Mutational analysis of a nanobody designed against queuine tRNA-ribosyltransferase

The target was queuine tRNA-ribosyltransferase from Cyanobacteriota, possibly a single domain of it.

Target sequence: MFFYFSGLSEINDALMLKRASVNQVLVNPTKIHLSQGFLKVALDSNAYYHFRYGGTLDVIRYMEIAVSGNYAWISAPDVIGDPETTYQNWLTARRWLKQNFESSPVRMIPVWGWDTPKKFLNHYLQQSRIVGIGGLVMLMRQGKSKNLEERANLLRRGSANAYKILRQLKTLCQQYPQRFHIYGCNWTVALNHLRSLAYSTDSSLAWDGARYGLIIHTRNGKLIRTPAWELEFEGNREARCIACARNIRRFMAKR

Starting nanobody, numbered sequentially along the chain: QVQLQESGGGLVQPGGSLRLSCAASGSISNFRAMGWYRQDPGKGRELVALIQSSGKTLYAGSVKGRFTISRDNAKNTVYLEMSSLKPEDTAVYYCNANKNTEGGDIEFFWGQGTQVTVSS

Modelled complex:
């Protein structure tokens, strides 16, 4: 499974990933400047920002930004919670590429919102080799706690709702093997299960070293989260994130 | 802030050649891409050619093999060499550029346009 590191917000994040020998990142248009020097860069439309904070996506402007850079692939400009507009944006972006170029200068993938009508998923599967599955981040959110040990345990176990969604997602990926990019897969249990089934994914998991004081590492062939104090890890926030990024990269490279 | 000024448009016979120039009021080294769009009356703007900061070039299918985009960073200028011109190439040609602002947003810059007319 191809893995893209996401969640870059400032230049030091890019430097930490480079220290971890990370080669592949996913950025949105406001973070393209952070992607310099990575071997493969994927472009996302920033749909989550618009969902959280408002505003509208200009499809043609997004496509103009996309052709201005060299990306391994780009997300079609999706609208979270609006599968009809998402489908029309996909068609508009495809028409723009066809009208302007004999062959597309970009690899664009459509995005299907989780738990939206399956007719759109079927359309995308007929129109593209790879289909993105979005809208999972909030549905697969882990539990919260002020106690670091309890929070780490909740993050390891997941929630009953997150396991239900993972089962459904795993079934879908088994039906269409190597056909999906899974957006925002920020759960190590999900990565362990989807690694052989999904085509690719992106994740901000590397930042859990700073966010939750965790080390992400491999134990018994599985990617797990362990509190840094349980491992007697001597490094600071930055060292924890570099270790997480390095360990995730190595885990994903094994297969 | 950054201003783009086109020049080199005019009237030319079918099969003729023109060279368009786009001079920037500041350094072009930090632009993500610069290029040319064209617009027929009553239609939207269409992409003609693009040159990325890496030097990679992209062309519309209708002009590929006939037009060549290039840039000169020392002169802060982008060129469009147009050859084998056809009547359907008649349009107003606009220079365009984009870059990241200090806040990370993408800013687009447009020239005022130069008329190219291909007619007998």
């Amino acid at each position: 499974m191809f893995f893209y590191f996401s969640g870059l917000s400032e230049i030091n994040d890019a430097l930490m990933l480079k220290r971890a020998s990370v080669n592949q990142v996913l950025v949105n248009p406001t973070k393209i400047h952070l992607s310099q020097g990575f071997l493969k860069v994927a472009l996302d439309s920033n749909a989550y920002y618009h969902f959280r904070y408002g505003g509208t996506l200009d499809v043609i402007r997004y496509m103009e930004i996309a052709v201005s850079g060299n990306y391994a692939w780009i997300s079609a400009p999706d609208v979270i919670g609006d599968p009809e507009t998402t489908y029309q944006n996909w068609l508009t972006a495809r028409r723009w590429l066809k009208q302007n170029f004999e062959s597309s200068p970009v690899r664009m993938i459509p995005v299907w919102g989780w738990d939206t009508p399956k007719k759109f998923l079927n359309h995308y599967l007929q129109q593209s080799r790879i289909v993105g599955i979005g809208g999972l981040v909030m549905l697969m959110r882990q539990g919260k706690s002020k106690n670091l040990e309890e929070r780490a345990n909740l993050l390891r176990r997941g929630s009953a709702n997150a396991y239900k969604i993972l089962r459904q997602l795993k079934t879908l990926c088994q039906q269409y093997p190597q056909r999906f990019h899974i957006y925002g897969c920020n759960w190590t249990v999900a990565l362990n299960h989807l690694r052989s089934l999904a085509y690719s994914t992106d994740s901000s998991l590397a930042w859990d070293g700073a966010r939750y004081g965790l080390i992400i590492h491999t134990r018994n062939g599985k990617l797990i989260r362990t509190p840094a104090w349980e491992l007697e890890f001597e490094g600071n926030r930055e060292a924890r994130c570099i270790a997480c990024a390095r360990n995730i990269r190595r885990f994903m490279a094994k297969r | 802030q950054v201003q783009l000024q086109e020049s080199g448009g005019g009237l030319v016979q079918p099969g003729g050649s023109l060279r368009l120039s786009c001079a920037a009021s500041g350094s072009i080294s930090n632009f993500r891409a610069m290029g040319w769009y064209r617009q027929d009356p009553g239609k939207g703007r269409e992409l003609v050619a693009l040159i990325q900061s890496s030097g990679k070039t992209l062309y519309a299918g209708s002009v590929k093999g006939r037009f060549t985009i290039s840039r000169d960073n020392a002169k802060n200028t982008v060129y469009l060499e147009m050859s084998s011109l056809k009547p359907e190439d008649t349009a107003v040609y606009y220079c365009n550029a984009n870059k990241n602002t200090e806040g990370g947003d993408i800013e687009f810059f447009w020239g005022q346009g130069t008329q190219v007319t291909v007619s007998s």

All structures and binding outcomes described here were computed by a predictive model, not measured.

The first variant combined Leu58→Asp, Asn100→Ser and Phe108→Asp. The binder's Leu58 (CDR2) had packed against target Val67 and Pro105, while in CDR3 its Asn100 had rested on His33 and its Phe108 on helical Arg61, Glu64 and Ile65. The mutations rendered the binder far less potent in the prediction, with no reliable pose. Placing carboxylates on nonpolar surfaces was probably costly, although no mutation was isolated.

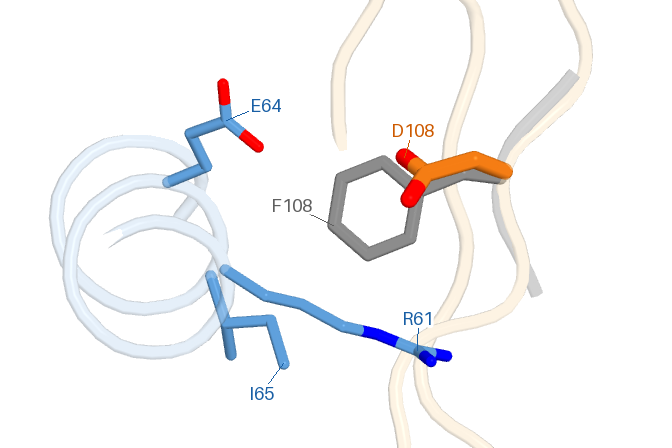
Phe108→Asp, overlaid on the parent pose by target Arg61, Glu64 and Ile65, with the old side chain gray, the new one orange and target residues blue. Throughout, dashed lines are the polar contacts of just the one model drawn; the text counts only contacts that most of the models share.

Arg32→Phe altered a CDR1 residue that had packed against target Ile32 and hydrogen-bonded to Tyr71 and the Ile65 backbone. When it was introduced into the parent sequence, predicted binding declined sharply. The model found no convincing placement, suggesting that this parent relied on hydrogen bonds that a phenyl ring cannot form.

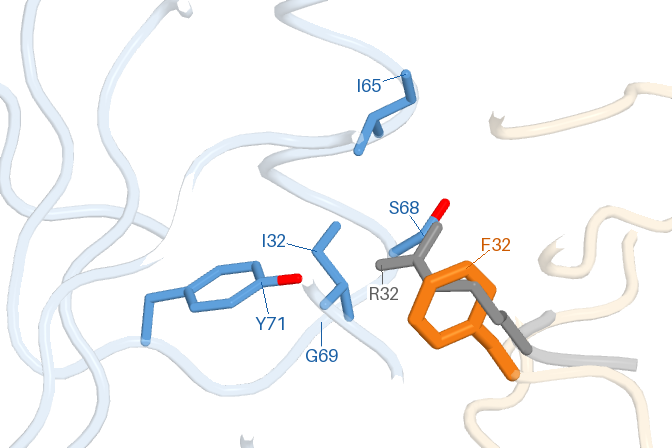
Arg32→Phe beside target Ile32, Ile65, Ser68, Gly69 and Tyr71.

Arg32→Thr placed a small polar residue at the same site. The binder ended up with much worse modelled binding and an uncertain orientation. Threonine can donate a hydrogen bond but was probably too short to reach arginine's partners.

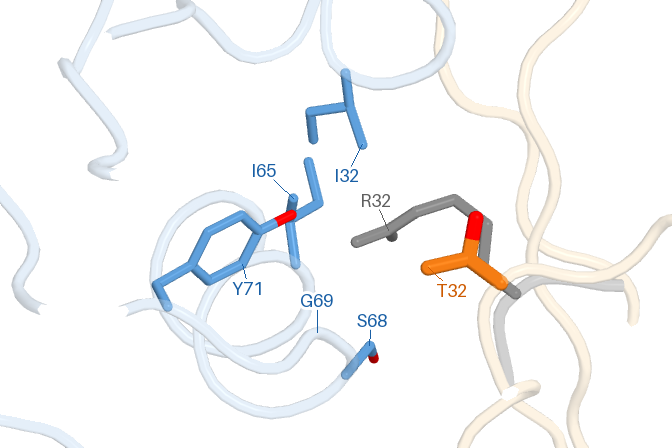
Arg32→Thr beside target Ile32, Ile65, Ser68, Gly69 and Tyr71.

The next variant carried Gln52→Val, Lys56→Gln and Gly104→Leu. In CDR2, Gln52 had lain against target Ser68 and Gly69 and hydrogen-bonded to the backbone of Val67 and Gly69, while Lys56 had grazed Asn70. CDR3 Gly104 had brushed Pro29, Thr30 and His33. The combination left the binder far less potent by prediction, and its pose was unresolved. Loss of the glutamine amide, which engaged exposed backbone where a target helix ends, was a plausible but untested cause.

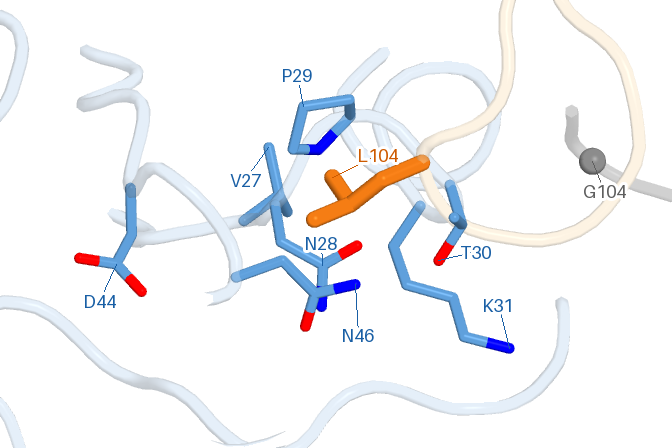
Gly104→Leu, overlaid on the parent pose near target Pro29, Thr30 and Lys31.

Arg32→Lys kept the positive charge at the site facing target Ile32, Ile65 and Tyr71. On its introduction, computed binding fell steeply, and no dependable complex emerged. Charge alone appeared insufficient, perhaps because lysine's amine cannot reproduce the hydrogen-bonding geometry of the flat guanidinium group.

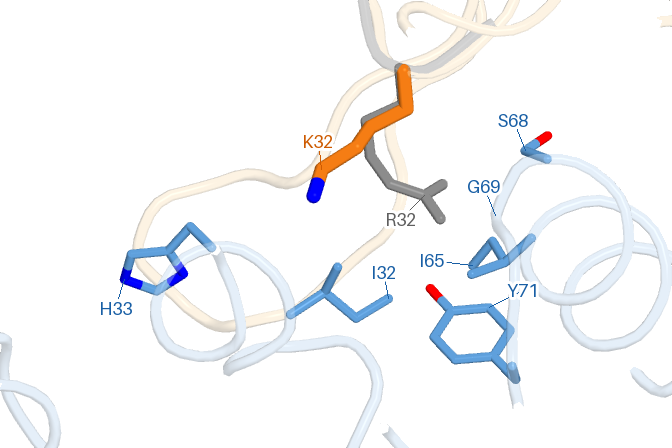
Arg32→Lys, overlaid on the parent pose near target Ile32, Ile65 and Tyr71.

Tyr59→Phe, Asp105→Met and Phe108→Thr were made together. The binder's Tyr59 (CDR2) had only skimmed target Asn100 and Phe101, and its Asp105 (CDR3) had skimmed Thr30, whereas Phe108 had covered Arg61, Glu64 and Ile65. This variant was predicted to bind much worse and could not be placed reliably. Removal of the aromatic ring at 108 was the likeliest cause, though the other mutations may have contributed.

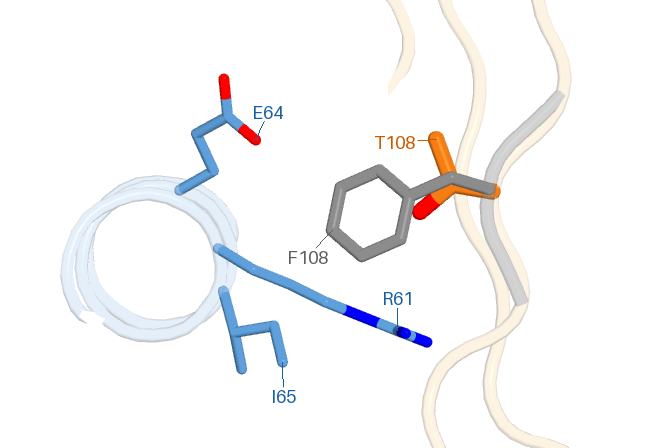
Phe108→Thr, overlaid on the parent pose by target Arg61, Glu64 and Ile65.

Glu102→Pro changed a CDR3 residue with no persistent target contact. It rendered the binder more potent in the model, and the variant became the parent sequence. The proline made no stable contact either, so contacts did not explain the gain. It may have restrained the loop in a useful shape, or removing the negative charge may have helped.

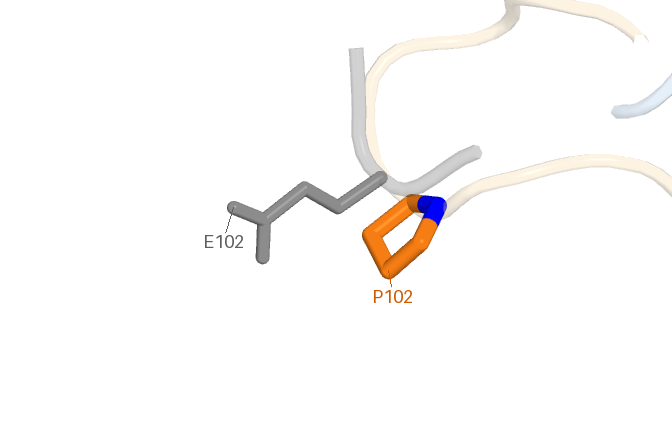
Glu102→Pro, with no target residue close enough to be drawn.

Asn100→Leu replaced the binder residue resting on target His33. When it entered the parent sequence, predicted binding declined. The leucine packed against Ile32 as well as His33, so the contacts offered no clear explanation. Added nonpolar contact was apparently not enough in this background.

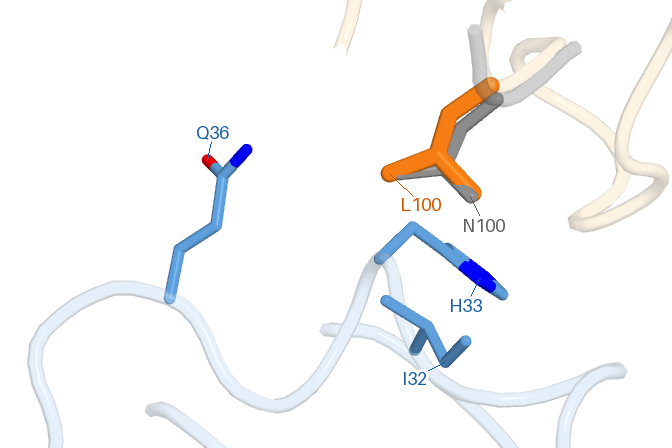
Asn100→Leu beside target Ile32, His33 and Gln36.

Leu58→Met, Tyr59→Trp and Phe108→Glu followed. Leu58 had sat on target Val67 and Pro105, Tyr59 at the fringe of Asn100 and Phe101, and Phe108 on Arg61, Glu64 and Ile65. The binder ended up far worse in modelled binding, without a credible pose. Glutamate at 108 would have exchanged aromatic packing for a like charge near target Glu64, but its effect was not separated from the CDR2 mutations.

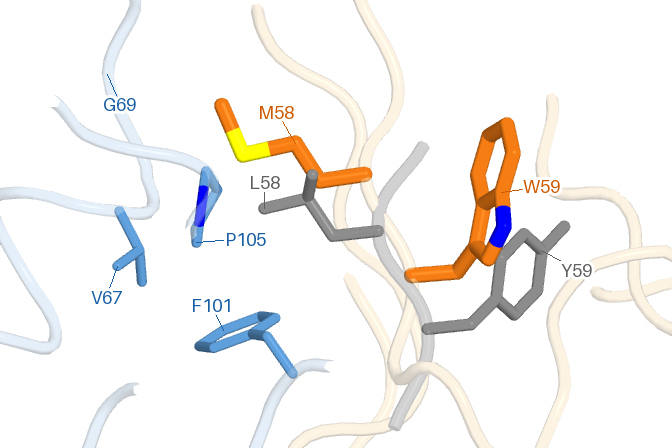
Leu58→Met and Tyr59→Trp beside target Val67, Gly69, Phe101 and Pro105.

Another variant joined Ala33→Ser, Leu58→Met and Asn100→Met. The binder's Ala33 (CDR1) had packed against target Ser68, its Leu58 against Val67 and Pro105, and its Asn100 against His33. These mutations made the binder much less potent by prediction and left its position undetermined. Flexible methionines and an added hydroxyl may have fitted these contacts poorly, but individual effects were unknown.

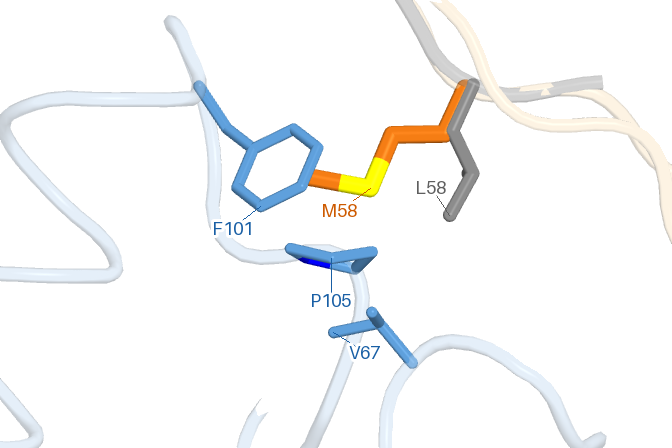
Leu58→Met, overlaid on the parent pose by target Val67, Phe101 and Pro105.

Arg32→Phe was then retested in the Pro102 background, again removing the arginine that bonded to target Tyr71 and the Ile65 backbone. With it in the parent sequence, computed binding dropped sharply and no pose was trustworthy. Pro102 alone evidently did not compensate for the missing arginine.

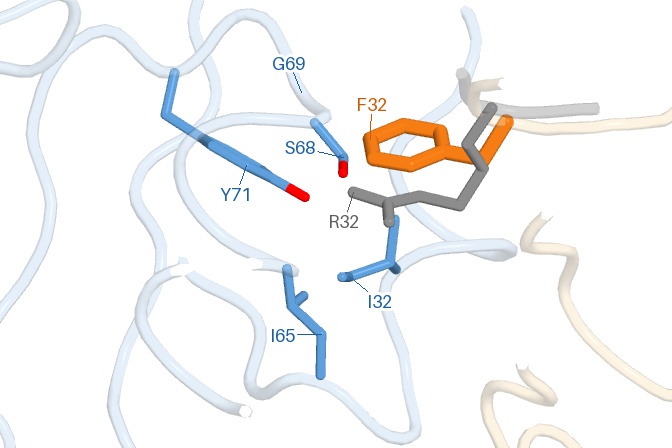
Arg32→Phe beside target Ile32, Ile65, Ser68, Gly69 and Tyr71.

Ile106→Pro modified a CDR3 residue packed against target Ile65. The binder was predicted to bind far better, and this variant became the parent sequence. Pro106 kept the Ile65 contact and also reached target Pro29, while the binder's Pro102 now rested on His33. The proline ring probably both supplied compact nonpolar packing and held CDR3 in a shape suited to this surface.

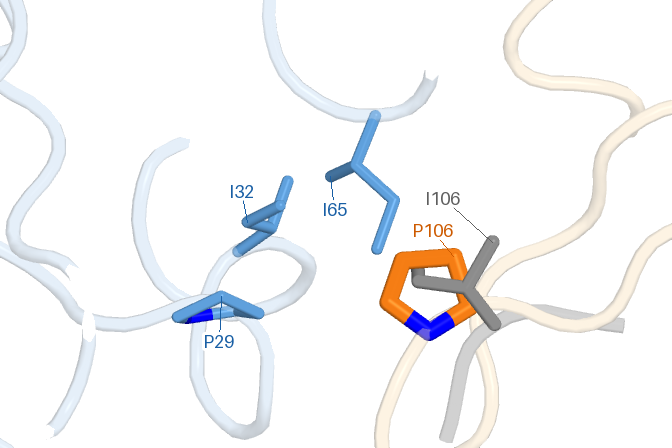
Ile106→Pro beside target Pro29, Ile32 and Ile65.

Arg32→Phe, Asn98→Ile and Asn100→Leu were next combined. Arg32 had packed against target Ile32 and Ser68 and hydrogen-bonded to Tyr71 and the Ile65 backbone. In CDR3, Asn98 had lightly touched Ser68, and Asn100 had lain on His33. The mutations rendered the binder more potent in the prediction, and all were carried forward. Phe32 packed against target Ile32, Ser68 and Gly69, Ile98 grazed Glu64 and Ser68, and Leu100 covered Ile32 and His33. The binder's Gly103 also gained a backbone-to-backbone hydrogen bond with target Thr30.

Phe32 and Leu100 had each been unfavorable alone in earlier parents, so their value appeared to depend on context. Together they may have formed a hydrophobic patch around target Ile32 that replaced the arginine's polar anchoring, possibly aided by Ile98 or Pro106. No single mutation could be credited.

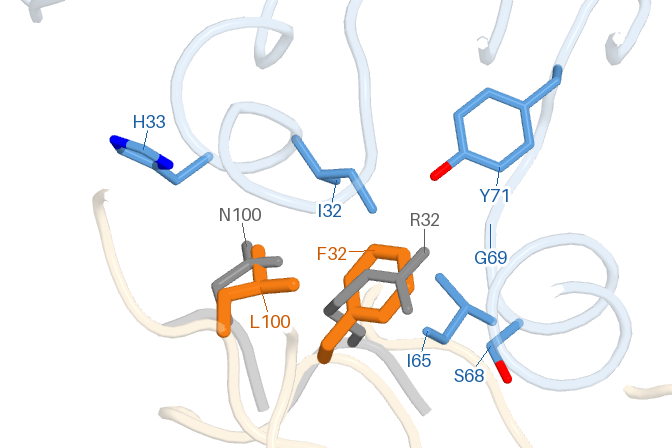
Arg32→Phe and Asn100→Leu beside target Ile32, His33, Ile65, Ser68, Gly69 and Tyr71.

Leu50→Trp enlarged a CDR2 residue packed against target Val67. When it was introduced into the parent sequence, predicted binding declined greatly. The tryptophan touched target Glu64, Val67 and Ser68. The binder's Gln52 exchanged its hydrogen bond to the Val67 backbone for one to that of Ser68, Lys56 packed and hydrogen-bonded with Asn70, and Ala33 lost contact with Ser68. Despite the new contacts, the indole was probably too bulky and displaced the binder from its preferred seat on the helix.

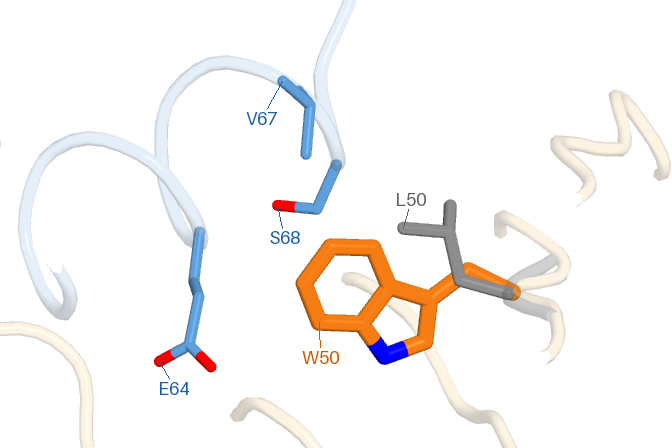
Leu50→Trp beside target Glu64, Val67 and Ser68.

Asn30→Ser, Ser53→Gly and Gly104→Leu were tested together. Neither Asn30 (CDR1) nor Ser53 (CDR2) had contacted the target consistently, and Gly104 had just brushed target Pro29 and Thr30. The binder ended up with modelled binding about as good as before, and the parent sequence was retained. Ser30 and Gly53 made no lasting contact, and Leu104 remained marginal, suggesting tolerant peripheral sites. Elsewhere, Ala33 lost its packing on target Ser68, and the hydrogen bonds from Tyr37 to target Glu64 and from Gln52 to the Val67 backbone disappeared, without evident net cost.

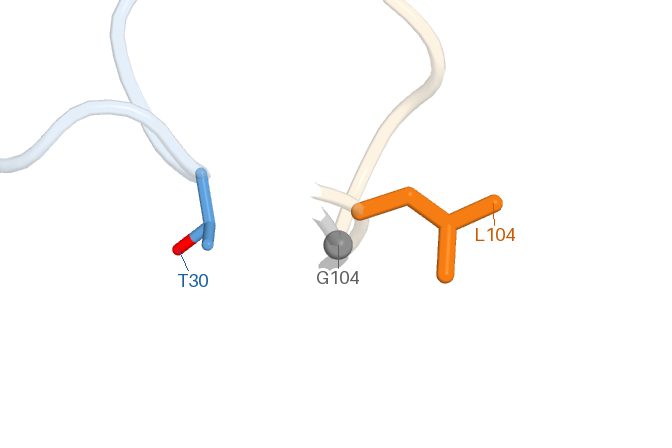
Gly104→Leu beside target Thr30.

The best design carried Arg32→Phe, Asn98→Ile, Asn100→Leu, Glu102→Pro and Ile106→Pro. It was predicted to bind far better than the starting nanobody, with a confidently modelled interface.

Final sequence: QVQLQESGGGLVQPGGSLRLSCAASGSISNFFAMGWYRQDPGKGRELVALIQSSGKTLYAGSVKGRFTISRDNAKNTVYLEMSSLKPEDTAVYYCNAIKLTPGGDPEFFWGQGTQVTVSS

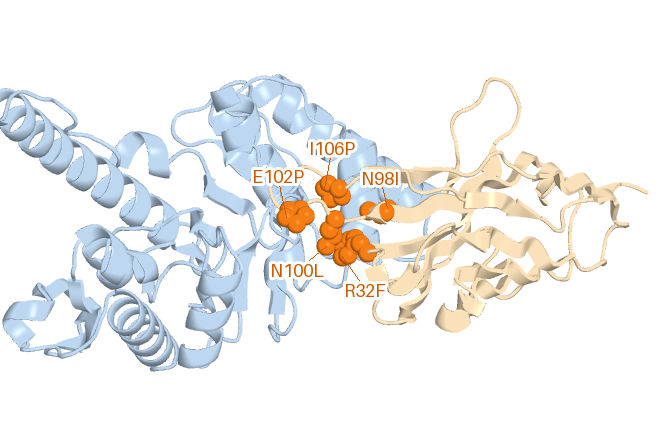
The final complex, with the target pale blue, the binder pale orange and side chains differing from the start shown as orange spheres.

Overall, the predictions favored a proline-shaped CDR3 and closely fitted nonpolar side chains. The best-supported features were binder Pro106, against target Pro29 and Ile65, and Pro102, which came to rest on His33. Around target Ile32, they favored Phe32 with Leu100 and Ile98 in the Pro106 background. In earlier parents, arginine was preferred at 32 over phenylalanine, threonine and lysine. The best design also kept aromatic Phe108 over target Arg61, Glu64 and Ile65, medium-sized Leu50 and Leu58 on Val67, small Ala33 on Ser68, and framework Leu47 on Phe101. Hydrogen bonds linked binder Gln52 to the Val67 and Gly69 backbone, Tyr37 to Glu64, and the Gly61 and Gly103 backbones to those of target Asn100 and Thr30, respectively.

The predictions disfavored tryptophan at binder position 50 and isolated replacement of Arg32. They also disfavored variants with small polar or acidic residues at 108 or replacements of Gln52 or Leu58, although those mutations were tested only in combination. Additional contacts did not by themselves improve predicted binding.